Nanobody design against a clostridial winged helix-turn-helix regulator

The target was a winged helix-turn-helix transcriptional regulator from Clostridia, possibly a single domain of the full protein.

Target sequence: MTDSDYARICKALGDGIRIKIFNILKKDKLTAYKILGKFDITQPTLSYHMRILTQSGLINAQKDGRWTYYSIDQTALEDFLDFLKS

Starting nanobody (VHH): QVQLQESGGGLVQAGGSLRLSCAASGSISSIFYVGWYRQAPGKEREFVAGIFSDGRTNYADSVKGRFTISRDNDTVYLQMNSLKPEDTAVYYCAAIESDDFLFVENYAYWGQGTQVTVSS

The two are predicted to dock like this:
Amino acid sequence: MTDSDYARICKALGDGIRIKIFNILKKDKLTAYKILGKFDITQPTLSYHMRILTQSGLINAQKDGRWTYYSIDQTALEDFLDFLKS
Amino acid sequence: QVQLQESGGGLVQAGGSLRLSCAASGSISSIFYVGWYRQAPGKEREFVAGIFSDGRTNYADSVKGRFTISRDNDTVYLQMNSLKPEDTAVYYCAAIESDDFLFVENYAYWGQGTQVTVSS
Repeated sequence: MTDSDYARICKALGDGIRIKIFNILKKDKLTAYKILGKFDITQPTLSYHMRILTQSGLINAQKDGRWTYYSIDQTALEDFLDFLKS
Repeated sequence: QVQLQESGGGLVQAGGSLRLSCAASGSISSIFYVGWYRQAPGKEREFVAGIFSDGRTNYADSVKGRFTISRDNDTVYLQMNSLKPEDTAVYYCAAIESDDFLFVENYAYWGQGTQVTVSS
């Protein structure tokens, strides 16, 4: 990843709601409906945050039947952690 | 197959009320989410309220406490109280059968719209 890619990840994590979403996803993949249930926010507000997280490459969206599951991209996370330690 | 039809729009004075209906024609066996959206002239379409298949609701901040979304069988209602001139718009209902409710571009079904005009 480039410096621009790392900056995009930093911006994605630079919000209180997005940090909470990331922490929830550490435990298991979740659907958008289950993520929404953890917060007092609207559909378009969650859509805004999930778009930023997925466009950063830190969160993956995978469709399985009628459901879309969100999960942490472990390769992207490991690369970002290596960047921070280097 | 499934078509949505809005009704209940019209002209009302500020402080008044209207009740919009979104009726489905055809077979709806598994609608997951129905949302109301509105678009004023020269503005982008914006979220108003939504209701999930299990009855959970959510509202835009600008309408919270004034509008109530509800469902009775095949019909979704939007009760609009304490109307303001800034509520003037074409109101659309839209529906999706899957949990892809986050992204409006994925919604499978849209109504034609109903005009709401709130005079001062």

The site combined a helical face, including the target's Tyr33, Leu36, Gln43 and Arg51, with a strand and loop region around Arg66 and Trp67. Both chains are numbered sequentially, without an antibody numbering scheme, and each began with a tyrosine at position 33.

All structures and binding changes described here came from computation, not experiment. Each variant carried one substitution in the nanobody and was compared with the reference, meaning the best design up to that point.

1. Phe52Ile replaced a CDR2 ring that lay against the target's Tyr33 and Leu36. The variant ranked lower than the starting design. Isoleucine still met the target's Tyr33 but not Leu36, and the binder's nearby Arg56 also lost its hold on Leu36. The shorter, branched side chain probably could not span this hydrophobic patch.

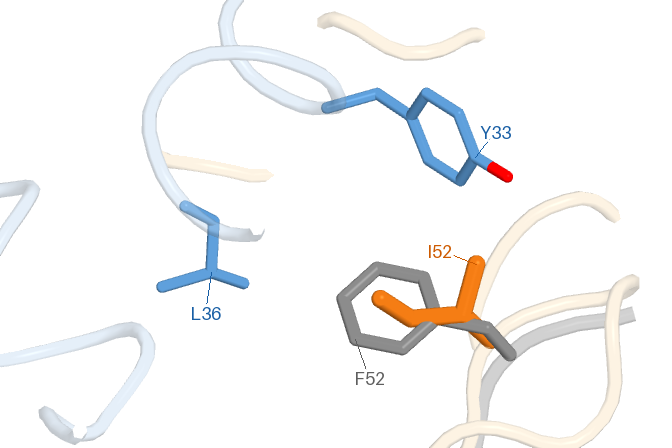
Phe52Ile beside the target's Tyr33 and Leu36, with the old side chain gray, the new one orange and target residues blue. Throughout, dashed lines are the polar contacts of just the one model drawn; the text counts only contacts that most of the models share.

2. Asp100Asn removed the charge from a CDR3 residue that only grazed the target's Thr68. This was predicted to diminish binding. Asparagine made no consistent target contact. So small a difference explains little, though the negative charge may have suited a region that includes the target's Lys63.

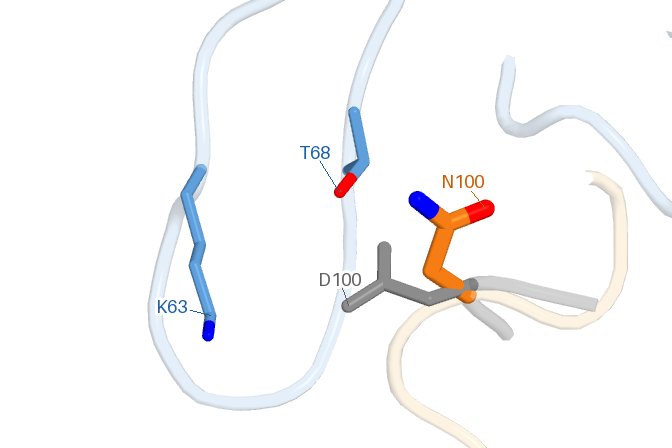
Asp100Asn with the target's Lys63 and Thr68.

3. Asp99Tyr altered a CDR3 residue that paired backbone to backbone with the target's Arg66, rested on Trp67 and hydrogen-bonded to the Thr68 backbone. The variant ranked lower. Tyrosine kept the pairing and leaned on Arg66 and Trp67, but the Thr68 bond disappeared, as did the contact between the binder's Ser98 and Arg66. A small hydrogen-bond acceptor seemed to fit this backbone edge better than a ring.

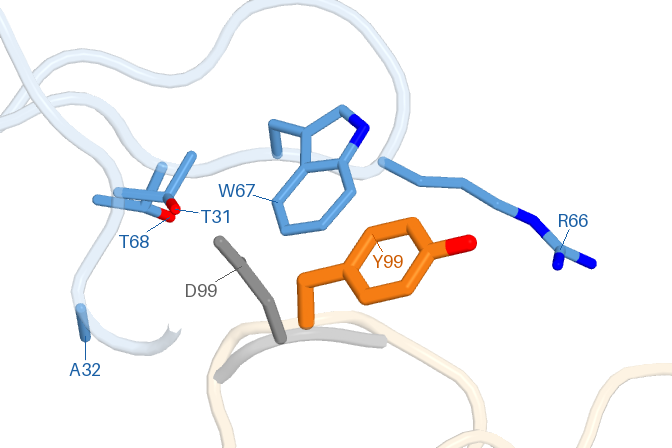
Asp99Tyr with the target's Arg66, Trp67 and Thr68.

4. Phe103Tyr added a hydroxyl to the CDR3 ring lying on the target's Arg51. Predicted binding was essentially unchanged, and phenylalanine stayed. Tyrosine preserved the Arg51 contact and also reached the target's Ser47, while the binder's Ser98 slipped off Arg66. The hydroxyl apparently found room but brought no net benefit.

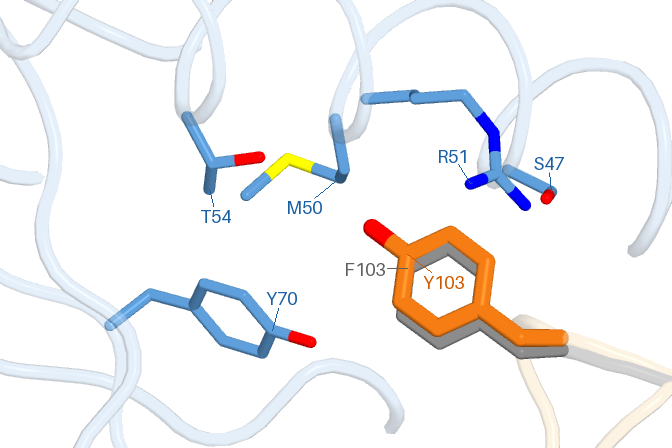
Phe103Tyr with the target's Ser47, Met50 and Arg51.

5. Phe103Leu put an aliphatic side chain in place of the same ring on the target's Arg51. It ranked far lower. The complex could no longer be modelled with confidence, so no new contacts could be assigned. Since tyrosine was tolerated, the position probably needed a flat aromatic face, which can engage arginine through stacking or cation-pi attraction.

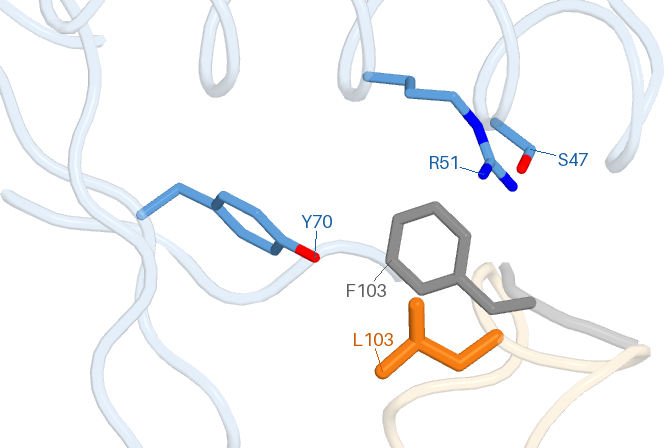
Phe103Leu with the target's Ser47, Arg51 and Tyr70.

6. Asp54Tyr exchanged a CDR2 carboxylate that hydrogen-bonded to the target's Tyr33. The substitution was predicted to diminish binding. The new ring found no lasting contact with the target, so a polar interaction had likely been given up with nothing in return.

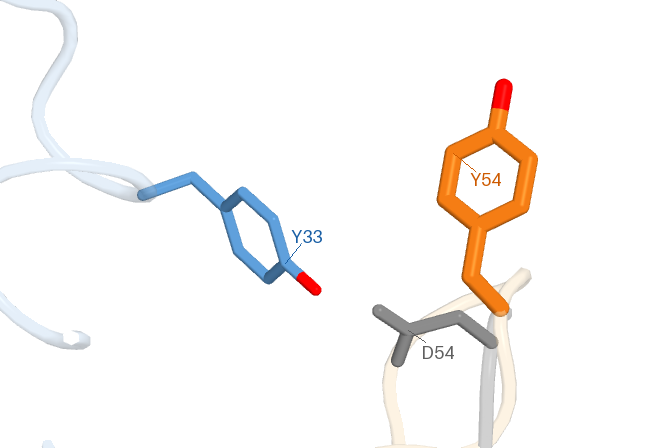
Asp54Tyr with the target's Tyr33.

7. Leu102Asn changed a CDR3 residue nestled among the target's Ala32, Leu46, Ser47, Met50 and Tyr70, with its backbone hydrogen-bonded to Gln43 and Ser47. The variant ranked far below the reference. No reliable binding arrangement emerged. Asparagine is close to leucine in size, so the likely problem was the cost of burying a polar amide in a largely hydrophobic pocket.

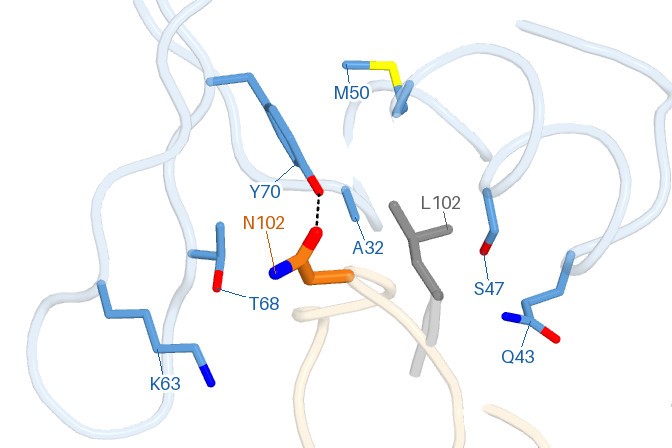
Leu102Asn with the target's Ala32, Ser47, Met50 and Tyr70.

8. Phe101Trp enlarged a CDR3 ring that sat against the target's Ala32, Tyr33, Leu36 and Gln43 and whose backbone hydrogen-bonded to Gln43. It ranked about level and was not kept. Tryptophan touched the same residues without that hydrogen bond. The binder's Glu97 also lost its backbone bond to Arg66, and Leu102 its contact with Tyr70. The site seemed to accept a larger ring at the price of small shifts along the loop.

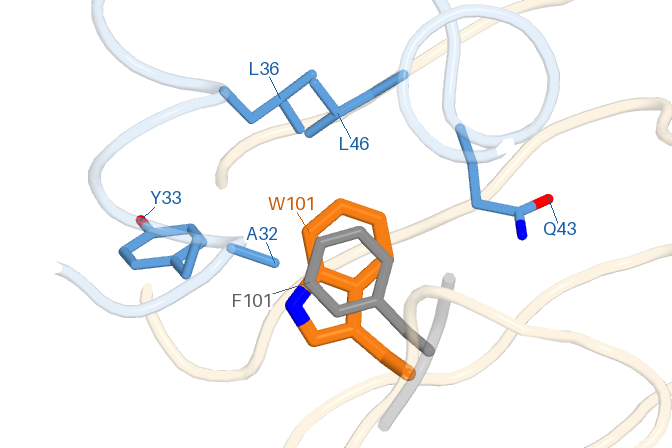
Phe101Trp with the target's Ala32, Tyr33, Leu36 and Gln43.

9. Tyr59Asp placed a negative charge at a CDR2 position that just brushed the target's Thr42. It was predicted to boost binding, and the variant became the reference. Aspartate remained equally peripheral. Elsewhere, the binder's Arg56 gained a hydrogen bond to the backbone of the target's Tyr33, and Asp99 traded its bond with the Thr68 backbone for packing and a bond at Ala32. These distant shifts offered no clear explanation.

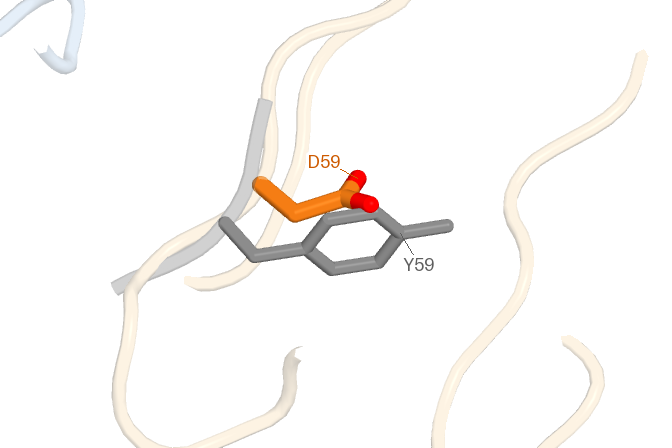
Tyr59Asp, with no target residue close enough to be drawn.

10. Ser30Glu lengthened and charged a CDR1 residue that hydrogen-bonded to the target's Arg66. The ranking hardly moved, so serine remained. Glutamate bonded to Arg66 through its backbone and formed no salt bridge, while the binder's Arg56 lost its packing against Leu36. A nearby opposite charge was apparently not enough to produce a useful ion pair.

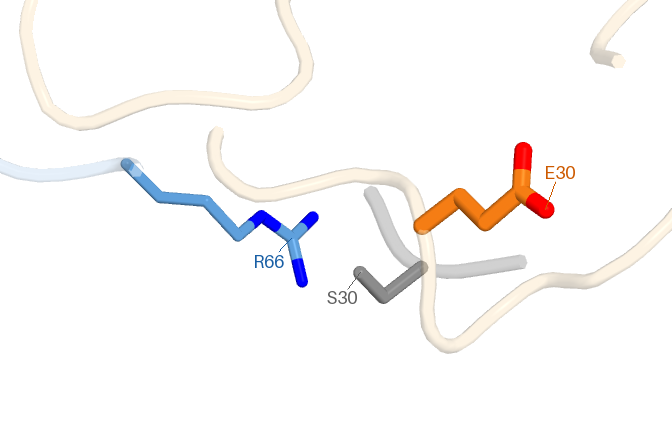
Ser30Glu with the target's Arg66.

11. Ser98Tyr introduced a ring where a small CDR3 residue rested against the target's Arg66. This variant ranked lower. Tyrosine also lay on Arg66, but the binder's Asp99 lost its hold on Ala32, and Arg56 its bond to the backbone of the target's Tyr33. The added bulk may have nudged the neighbouring loop out of place.

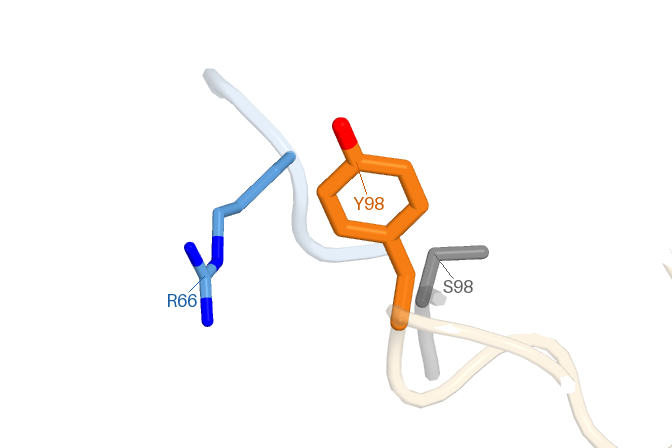
Ser98Tyr with the target's Arg66.

12. Ala108Asp added a charge late in CDR3, where alanine had no regular contact with the target. The variant ranked higher and took over as the reference, carrying Tyr59Asp + Ala108Asp. Aspartate did not engage the target either. However, the binder's Tyr33 now packed against and hydrogen-bonded to the target's Gln43, and Asp99 returned to the Thr68 backbone, leaving Ala32 and the target's Tyr33. The effect was presumably indirect, perhaps through loop shape or overall charge.

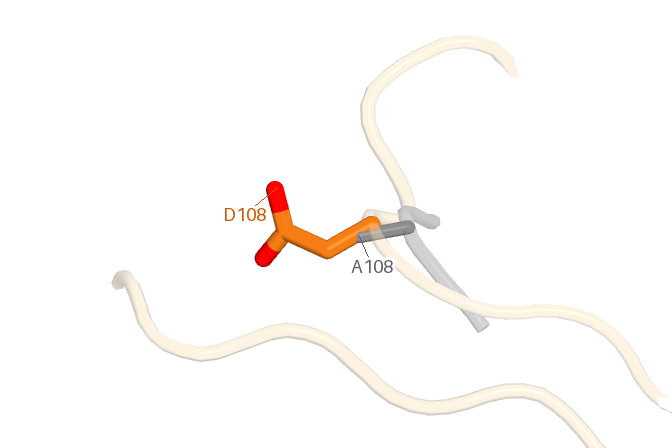
Ala108Asp, with no target residue near enough to appear.

13. Asp59Tyr restored the original residue at a position in only glancing contact with the target's Thr42. The two designs ranked about the same, and aspartate was retained. Tyrosine likewise only skimmed Thr42. With Asp108 present, the earlier advantage of Asp59 was no longer evident, which argued against a specific interaction at this position.

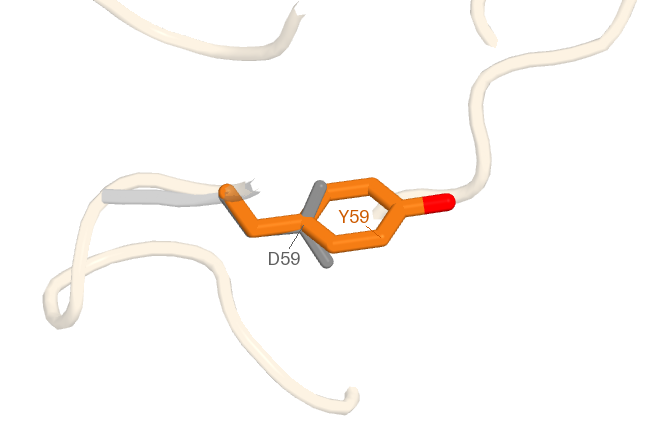
Asp59Tyr, with no target residue within drawing range.

14. Tyr33Trp enlarged the binder's CDR1 ring, which both leaned on and hydrogen-bonded to the target's Gln43. The substitution was predicted to boost binding and was carried into a new reference. Tryptophan kept the packing without the hydrogen bond. The binder's Leu102 regained a backbone bond to Gln43, while Tyr37 lost its bond to that residue and Phe103 came off Ser47. Covering Gln43 with a broader ring may have outweighed the lost interactions.

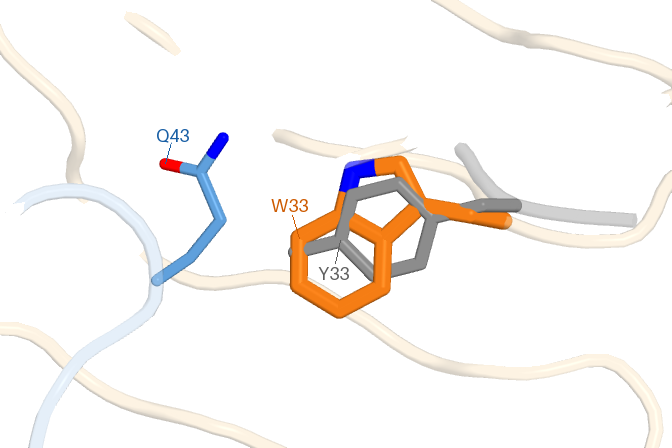
The binder's Tyr33Trp with the target's Gln43.

15. Asn58Tyr replaced a CDR2 amide that hydrogen-bonded to the backbone of the target's Ile41 and Gln43 and sat against Thr42. It was predicted to diminish binding sharply. Tyrosine gave up all of these and touched Leu36 instead, and the framework residue Phe47 lost contact with Gln43. New packing of the binder's Asp99 on Thr68 and Phe103 on Ser47 did not compensate. The compact amide was probably needed to satisfy the backbone of this target loop.

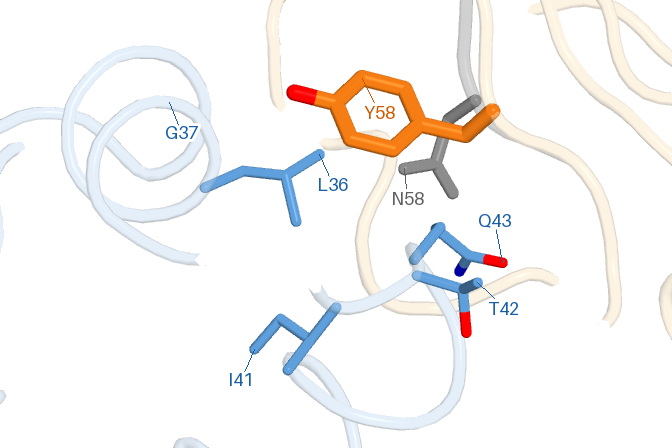
Asn58Tyr with the target's Leu36, Ile41, Thr42 and Gln43.

16. Arg56Leu removed a positive CDR2 side chain that lay along the target's Tyr33 and hydrogen-bonded to the Leu36 backbone. Predicted binding held steady, and the reference kept arginine. Leucine maintained the packing but not the bond, suggesting that nonpolar contact with the target's ring was sufficient here.

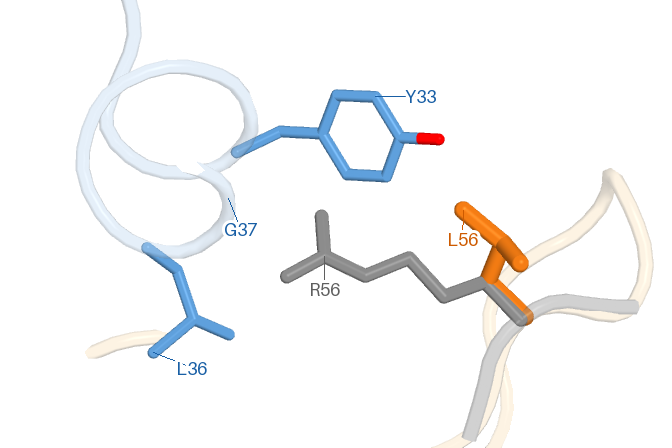
Arg56Leu with the target's Tyr33, Leu36 and Gly37.

17. Phe103Tyr revisited the ring on the target's Arg51, now alongside Tyr33Trp + Tyr59Asp + Ala108Asp. It ranked on a par with the reference and was not adopted. Tyrosine contacted Arg51 as phenylalanine had, again suggesting that the ring mattered and the hydroxyl did not.

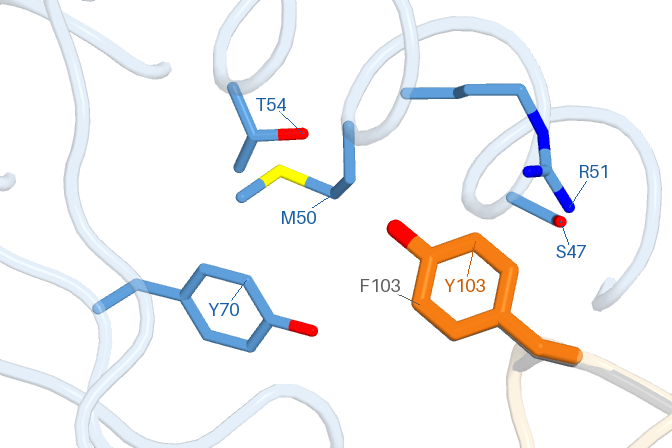
Phe103Tyr with the target's Ser47, Arg51 and Tyr70.

The best design overall was variant 14, Tyr33Trp + Tyr59Asp + Ala108Asp. It ranked far higher than the starting nanobody, and its interface was modelled with confidence.

Final sequence: QVQLQESGGGLVQAGGSLRLSCAASGSISSIFWVGWYRQAPGKEREFVAGIFSDGRTNDADSVKGRFTISRDNDTVYLQMNSLKPEDTAVYYCAAIESDDFLFVENYDYWGQGTQVTVSS

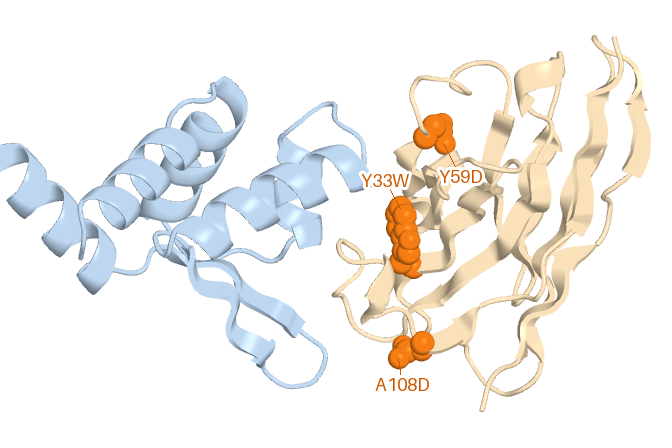
The whole final complex, with the target pale blue, the binder pale orange and the side chains that differ from the start as orange spheres.

The predictions favored a binder anchored by CDR3, with hydrophobic Leu102 in the pocket formed by the target's Ala32, Leu46 and Met50. On either side they favored aromatic residues: phenylalanine or tryptophan at 101 against the target's Tyr33 and Leu36, and phenylalanine or tyrosine at 103 against Arg51. The binder's Phe52 on the same Tyr33 and Leu36 patch and its Trp33 over Gln43 extended this packing.

Where the target offered backbone groups or a hydroxyl, small polar residues were preferred: Asn58 for the stretch from Ile41 to Gln43, Asp99 for Thr68 and Asp54 for the target's Tyr33. Binder positions 30 and 56 tolerated the alternatives tried. Aspartate was favored at 100, at 108 and less consistently at 59, without a clear direct contact. The changes to avoid, by these predictions, were a polar residue at 102, loss of the ring at 52 or 103, loss of the charge at 100, and bulky tyrosine at 54, 58, 98 or 99.